# Changing a minibinder against a bacterial thioredoxin-like protein

The target is a bacterial protein described as a thiol-disulfide isomerase or thioredoxin.

Target sequence: MKSLLSLLFIITLSSSTFGQDVLPKMQIETLDGDNISLSSISEDDQLVIVSLWATWCVPCKNELDAINDVYDDWVDETKVKLYAISVDDSRTVKRVRPLVSGKGWEFEVLLDTNSDLKRQLNAPTIPVTLLVRNNKILYRHSGYTPGSEDELYEKIIELSK

Starting binder sequence: QPEPYDIDWDEFEDWLEENGYEFYFDEDGVVELLNADGEVDDDVFFDAMASFQEEEYLRRQQQ

In silico complex, binder last:
């Protein structure tokens, strides 16, 4: 008699570690077409918010609008800086500057037009929000629902002492 | 609300035609949508894209 097959399928999903513990070593483009080192945005103990977004991403724009409403207060309290890094590709990247100008967003905008940063962060969807200091990723959140910026604020305060 | 997926640009173009939008591609391959006056209008583009994404989201929920 032949033995029966094993029925116990415990599919243990390995926890993927989310992203990297540091920002990748790369150049990033400014709206003016200059390239800067990505690590330079968080040098000298500067706490930064990194937000991956695109012009076509409604929840991304809702998050950035909500942050813009309180951004002056966050800067005054903590000296945090926000870098909104667009993942718009060649089809949509020309819309970035006019949209930002029309929104009146006060934070900085950078371009990841080839999705190198998005890919290296393992961010299959946007928005993705990071807190970074000295190139170290200290907090990561994917997605946005109204009010999610309150958790981000609490983490900024915690990290600012 | 769930995060948006990557845009299927061929499907968006088909959707624009099905929904009666007027559009063209510029020299860089960027799709430009026209308003009722026949002028390029980024607000028309963003409104169309948001509608397309909402329909895509609802369709995926029913699969």
């Amino acid at each position: 008699m032949k033995s029966l097959l094993s029925l116990l399928f415990i599919i243990t999903l390995s926890s993927s570690t989310f992203g990297q513990d540091v920002l990748p070593k790369m150049q990033i483009e400014t709206l003016d077409g200059d390239n800067i080192s990505l690590s330079s945005i968080s040098e000298d103990d500067q706490l930064v918010i990194v937000s991956l977004w695109a012009t076509w991403c409604v929840p991304c724009k809702n998050e950035l609008d909500a942050i813009n409403d309180v951004y002056d207060d966050w800067v005054d309290e903590t000296k945090v800086k926000l870098y909104a890094i667009s993942v718009d590709d060649s089809r949509t990247v020309k819309r970035v500057r006019p949209l930002v100008s029309g929104k009146g967003w006060e934070f900085e905008v950078l371009l990841d037009t080839n999705s190198d940063l998005k890919r290296q962060l393992n961010a299959p969807t946007i928005p993705v929000t990071l807190l970074v200091r000295n190139n170290k990723i200290l907090y990561r959140h994917s997605g946005y629902t109204p009010g999610s910026e309150d958790e981000l604020y609490e983490k900024i305060i915690e990290l600012s002492k | 609300q769930p995060e948006p997926y990557d845009i299927d640009w061929d499907e968006f173009e088909d959707w624009l035609e099905e929904n009666g939008y007027e559009f063209y591609f510029d020299e860089d391959g960027v799709v430009e949508l026209l308003n009722a006056d026949g002028e390029v209008d980024d607000d028309v583009f963003f409104d169309a894209m948001a509608s397309f994404q909402e329909e895509e989201y609802l369709r995926r929920q029913q699969q």

All structures and binding effects here were computed, and none should be taken as an experimental measurement.

## Round 1: P4V + D6E

P4V + D6E was predicted to boost binding greatly and was carried forward. In the binder's N-terminal loop, Pro4 had rested against target Cys57 and Pro59. Val4 also reached Trp56 and Ile126 and formed a backbone hydrogen bond with Ile126, plausibly because valine has the amide hydrogen that proline lacks. The longer Glu6 made a salt bridge to target Lys118, which Asp6 had only grazed. Nearby, binder Pro2 gained a backbone hydrogen bond to target Tyr144. Either change could have driven the gain.

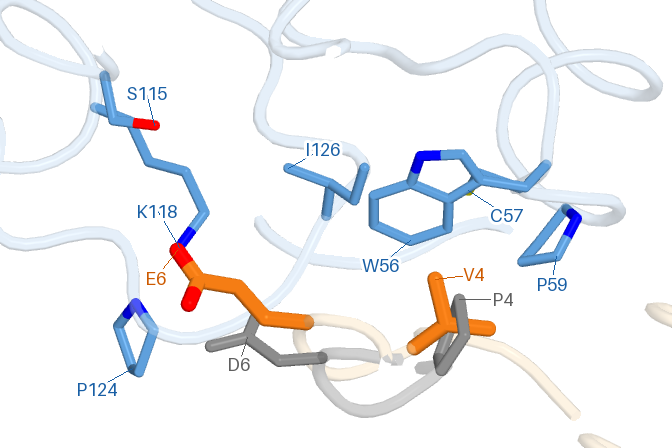
P4V + D6E near target Trp56, Lys118 and Ile126, with old side chains in gray, new ones in orange and target residues in blue. In every panel, a dashed line is a polar contact in that particular model; only those that persist from model to model count as bonds in the text.

## Round 2: E32D + M49D

With E32D + M49D, predicted affinity decreased sharply. On the binder's second strand, Asp32 kept the glutamate's salt bridges to target Lys94 and Arg95. In the second helix, Asp49 still met target Trp56, but put a charge where greasy methionine had been, which probably carried a cost in shedding water. Binder Glu6 also lost its bridge to target Lys118.

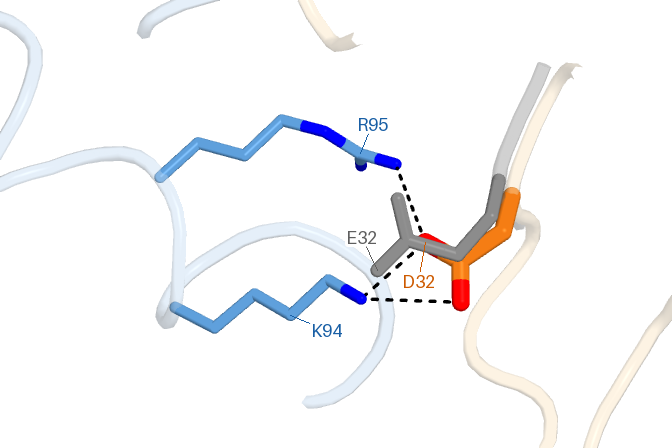
E32D beside target Lys94 and Arg95.

## Round 3: Q1E + E6R + E32D

Q1E + E6R + E32D ranked far below the best design so far. At the binder's tip, Glu1 formed hydrogen bonds to target His141 and Ser148, where glutamine had made little contact. Arg6, however, reversed the charge that had paired with target Lys118 and found no steady partner, while Asp32 kept its bridges. New hydrogen bonds did not guarantee a better design.

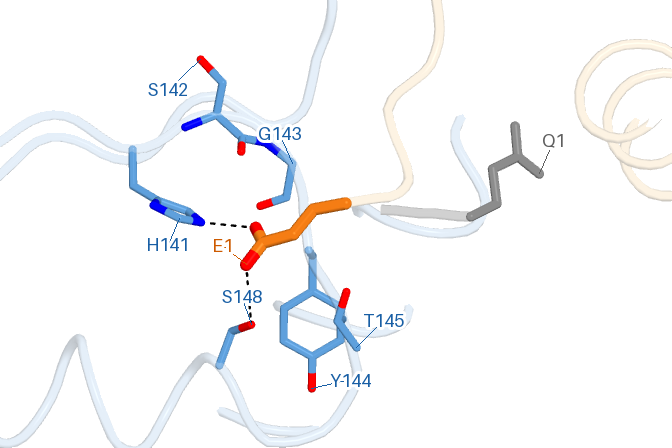
Q1E near target His141, Tyr144 and Ser148, with the old binder laid onto the new pose.

## Round 4: F45M + M49W

F45M + M49W brought a large predicted loss. Both positions lie in the binder's second helix. Phe45 had leaned on target Arg95, which methionine scarcely reached. Trp49 contacted target Thr92 as well as Trp56, but binder Phe46 came away from target Arg95 and Leu99. The bulky indole may have unseated the helix, or the missing ring at 45 may have mattered more.

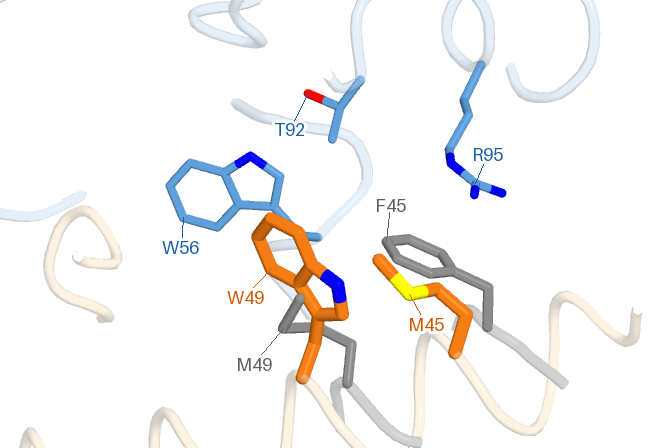
M49W and F45M near target Trp56, Thr92 and Arg95.

## Round 5: E3K + V31Y + D42Y

E3K + V31Y + D42Y was far inferior by the score. Lys3 stayed against target Thr125 but lacked the glutamate's hydrogen bond. In the second helix, Tyr42 replaced a salt bridge to target Arg95 with simple packing, and binder Glu32 lost its bridge to target Lys94. Tyr31 added packing and a backbone hydrogen bond with target Arg91, apparently too little to offset the lost polar pairings.

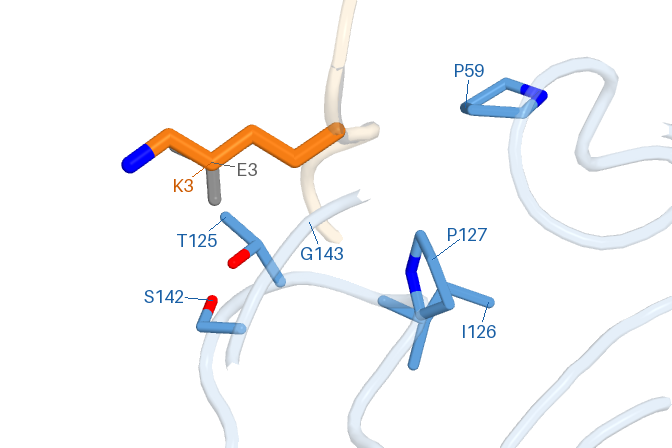
E3K near target Thr125, Ile126 and Gly143.

## Round 6: E6P + F46Y

E6P + F46Y left predicted affinity essentially unchanged and was not kept. Pro6 gave up the bridge to target Lys118. Tyr46 retained the phenylalanine's contacts with target Thr55 and Leu99, though not Arg95. Unless the changes offset each other, the Lys118 bridge was dispensable and position 46 had room for a hydroxyl.

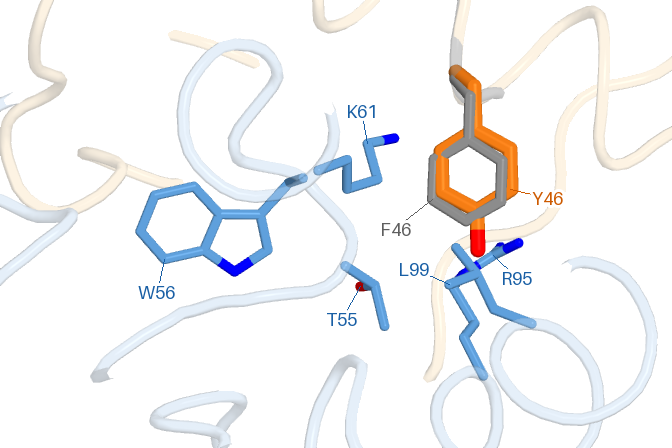
F46Y near target Thr55, Arg95 and Leu99.

## Round 7: E32D + M49F

E32D + M49F was predicted to diminish binding greatly. Asp32 still bridged to target Lys94 and Arg95, and Phe49 lay against target Trp56 as methionine had, so the contacts did not explain the drop. Rounds 2, 3 and 7 all shared E32D, making the shorter acid suspect, although it was never tried alone.

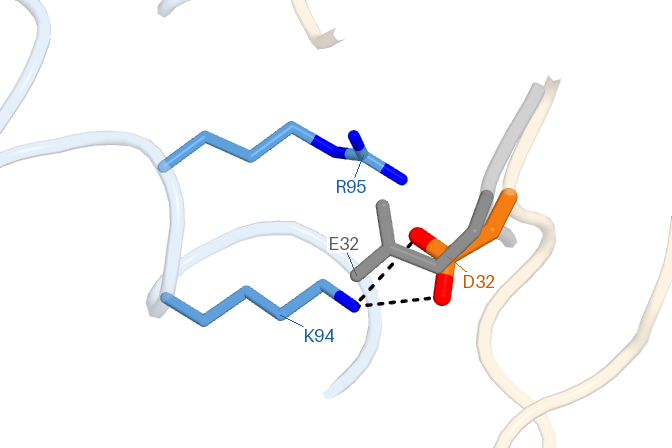
E32D with target Lys94 and Arg95.

## Round 8: I7Y + F45E

I7Y + F45E ranked much lower, and the model could not place the binder reliably. Loop residue Ile7 had covered target Trp56, while Phe45 had lain against target Arg95. An acid might seem a natural partner for arginine, but a ring can cover its flat guanidinium group and nonpolar stem. Losing that cover, or crowding Trp56 with tyrosine, may have disrupted the fit.

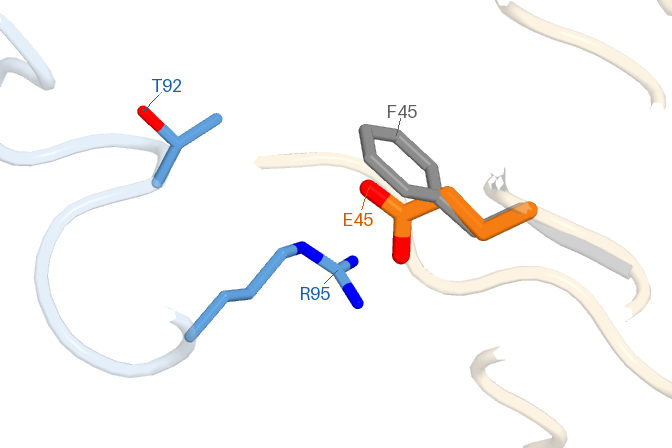
F45E near target Thr92 and Arg95, with the variant laid onto the earlier design's pose.

## Round 9: V30A + V31L

Predicted affinity increased with V30A + V31L, and this variant became the best design so far. On the second strand, the smaller Ala30 let go of target Arg91 but stayed against Lys94. Leu31 kept the backbone hydrogen bond to target Arg95 and added one to Arg91. Binder Trp9 also gained contact with target Trp56, and binder Phe45 with target Thr92. Less bulk at 30 may have let the strand settle closer.

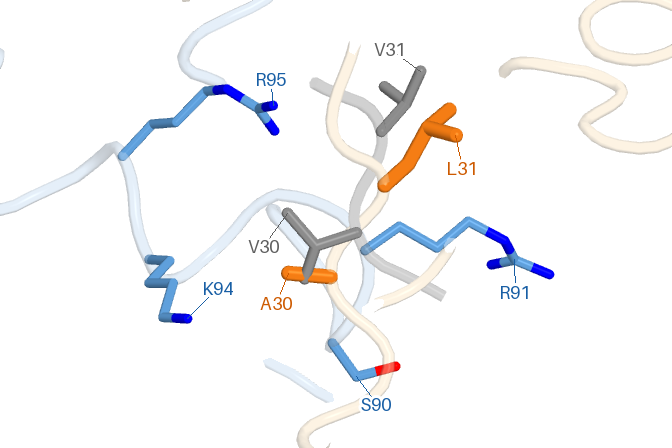
V30A + V31L near target Arg91, Lys94 and Arg95.

## Round 10: I7P + F46Y + M49I

I7P + F46Y + M49I gave a clear predicted gain and was carried forward. Pro7 and Ile49 both stayed against target Trp56, and Tyr46 held the phenylalanine's contacts with target Thr55, Arg95 and Leu99. Proline may have stiffened the loop, and compact, nonpolar isoleucine may have fitted the indole better, but neither was isolated.

Binder Tyr5 gained contact with target Pro124. Binder Glu6 left target Lys118 for Trp56, approaching the like-charged Asp89, which again suggested that its salt bridge was optional.

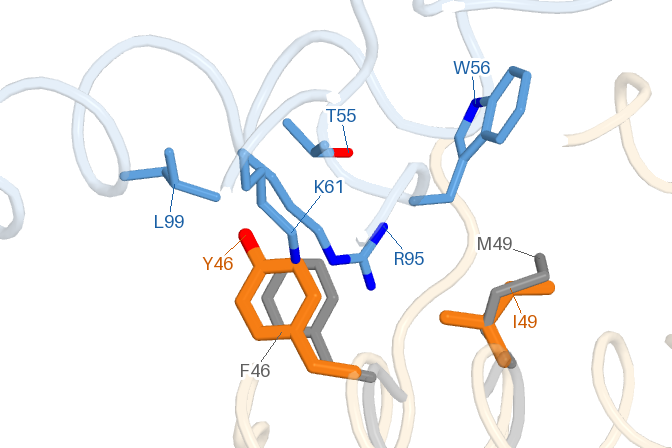
F46Y and M49I near target Thr55, Trp56, Arg95 and Leu99.

## Round 11: V4I + A50L

V4I + A50L ranked about level with the best design so far and was set aside. Ile4 reproduced valine's contacts with target Trp56, Cys57 and Pro59 and its backbone bond to Ile126. In the second helix, Leu50 only brushed target Val58, as alanine had. The extra carbon found no new surface to cover.

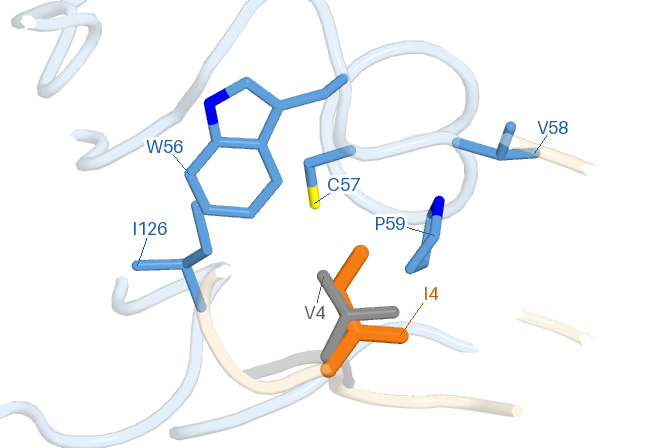
V4I near target Trp56, Cys57, Pro59 and Ile126.

## Round 12: P7I + W9E + Q53L

P7I + W9E + Q53L produced a steep predicted loss, with no dependable placement of the binder. Trp9, in the first helix, had spanned target Trp56, Arg91 and Thr92, a broad surface that glutamate could hardly cover. Gln53, in the second helix, had hydrogen-bonded to the backbone of target Trp56, which a leucine side chain cannot do. Since Ile7 had met Trp56 in earlier designs, the other two changes were likelier causes.

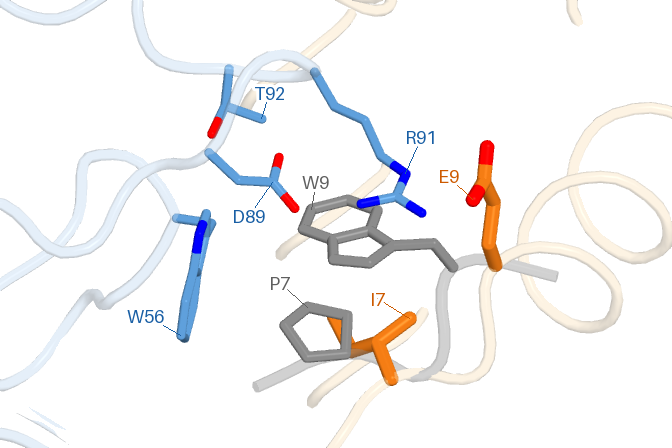
W9E and P7I near target Trp56, Arg91 and Thr92, with the variant laid onto the earlier design's pose.

## Round 13: A30I + F45G

By the score, A30I + F45G was much inferior. Gly45 had no side chain to replace phenylalanine against target Trp56, Thr92 and Arg95, and glycine also tends to destabilize helices. Ile30 pressed against target Arg91, which alanine had only skimmed, while binder Leu31 lost its backbone bond to that residue. This fitted the idea that bulk at 30 held the strand away.

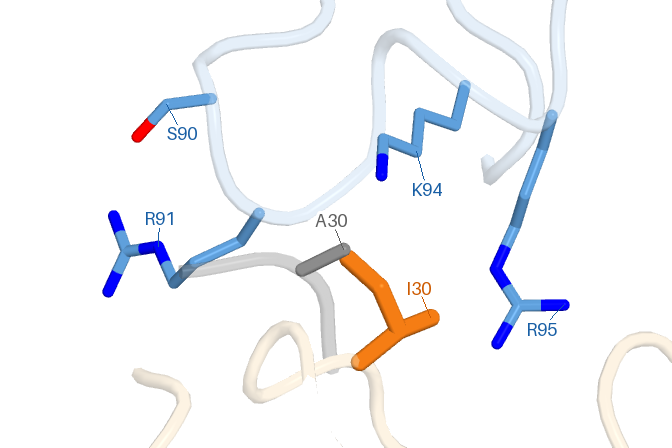
A30I near target Ser90, Arg91 and Lys94.

## Round 14: P2F + D28Q

P2F + D28Q made no appreciable difference to predicted binding and was not adopted. Phe2 kept the backbone bond to target Tyr144 and added packing against Tyr144 and Thr145. In the loop between the binder's strands, Gln28 lost the aspartate's salt bridge to target Lys94, but binder Glu32 picked one up. Neighboring acids may have been able to stand in for each other.

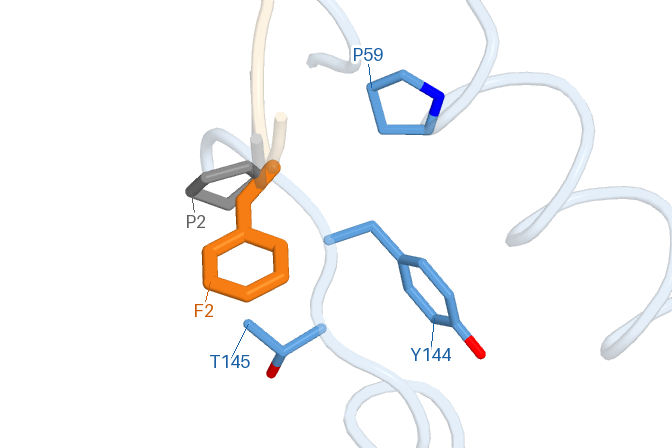
P2F near target Tyr144 and Thr145.

## Round 15: P2K + D28E + G29A

Predicted affinity fell heavily with P2K + D28E + G29A. Lys2 preserved the backbone bond to target Tyr144. Glu28, though still acidic, lost target Lys94, and Ala29 lost glycine's faint contact with target Ser90 and Arg91. Because round 14 had tolerated losing the bridge from 28, a distorted turn was a plausible cause: glycine can adopt backbone angles that strain alanine.

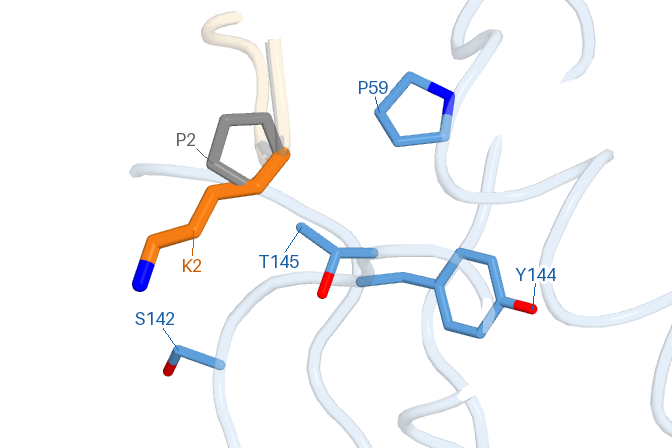
P2K near target Ser142, Tyr144 and Thr145.

## Round 16: V4P + W9P + Q53H

V4P + W9P + Q53H ranked far lower than the best design so far. Pro4 lost valine's packing and backbone bond to target Ile126, contacting Thr125 instead, and binder Pro2 and Glu3 lost their hydrogen bonds. Pro9 no longer reached target Thr92. His53 traded the bond to target Trp56 for contact with Val58 and Pro59. New salt bridges from binder Asp10 and Glu13 to target Arg91 evidently did not compensate.

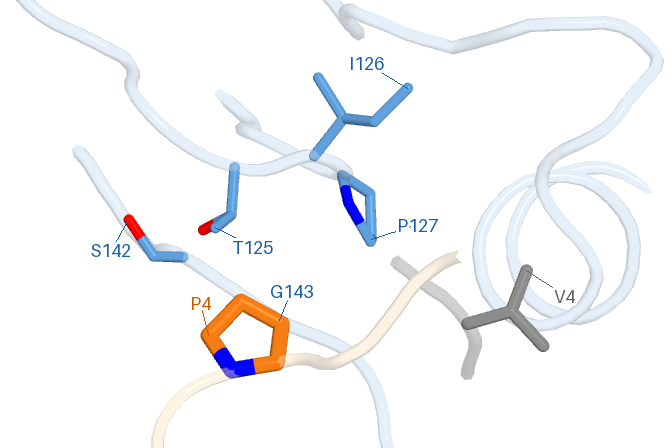
V4P near target Thr125, Ile126 and Pro127, with the old binder laid onto the new pose.

## Round 17: E3D + P7E

E3D + P7E was predicted to diminish binding substantially. The shorter Asp3 lost the hydrogen bond to target Thr125. Glu7 still met target Trp56 but brought negative charge close to Asp89. The loop appeared to slip: binder Tyr5 now made a backbone bond to target Ile126, while binder Val4 left target Trp56 and Cys57.

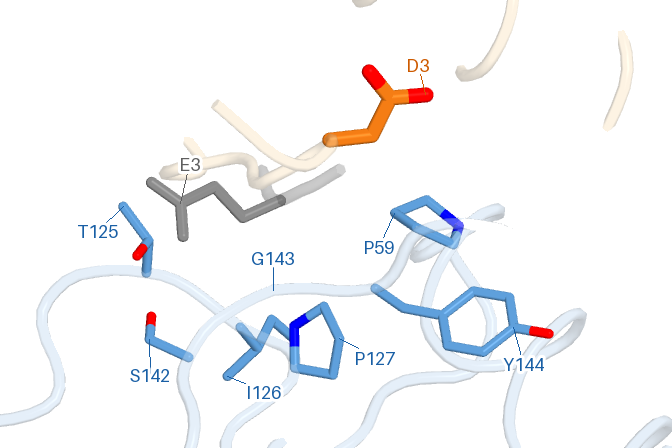
E3D near target Thr125, Ile126 and Tyr144.

## The final design

The best design overall came from round 10 and carried P4V + D6E + I7P + V30A + V31L + F46Y + M49I. It ranked far above the start, with a confidently predicted interface.

Final binder sequence: QPEVYEPDWDEFEDWLEENGYEFYFDEDGALELLNADGEVDDDVFYDAIASFQEEEYLRRQQQ

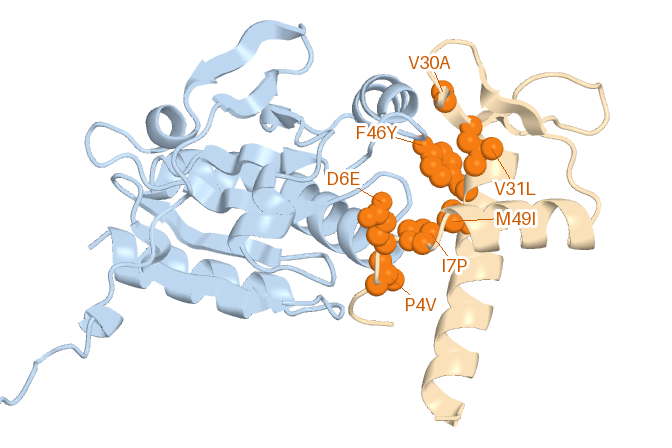
The whole final complex, with the target in pale blue, the binder in pale orange and side chains differing from the start as orange spheres.

## What this target wants from a binder

The predictions favored a nonpolar collar around target Trp56: valine or isoleucine at binder position 4, proline at 7, tryptophan at 9, phenylalanine at 45 and isoleucine at 49, with Gln53 bonding to the target backbone. Tyrosine or phenylalanine at 46 covered target Thr55 and Leu99.

They also favored backbone pairing, from binder positions 2 and 4 to target Tyr144 and Ile126, and from Leu31 to target Arg91 and Arg95, with small residues at 29 and 30. Binder Glu3 suited target Thr125, while acids at 26, 28, 32 and 42 complemented target Lys94 and Arg95.

The modelled results argued against proline at 4, replacing the rings at 9 or 45, an acid or large ring at 7 or 49, and shortening Glu3 or Glu32. Because every change came with others, these preferences remain inferences from combinations.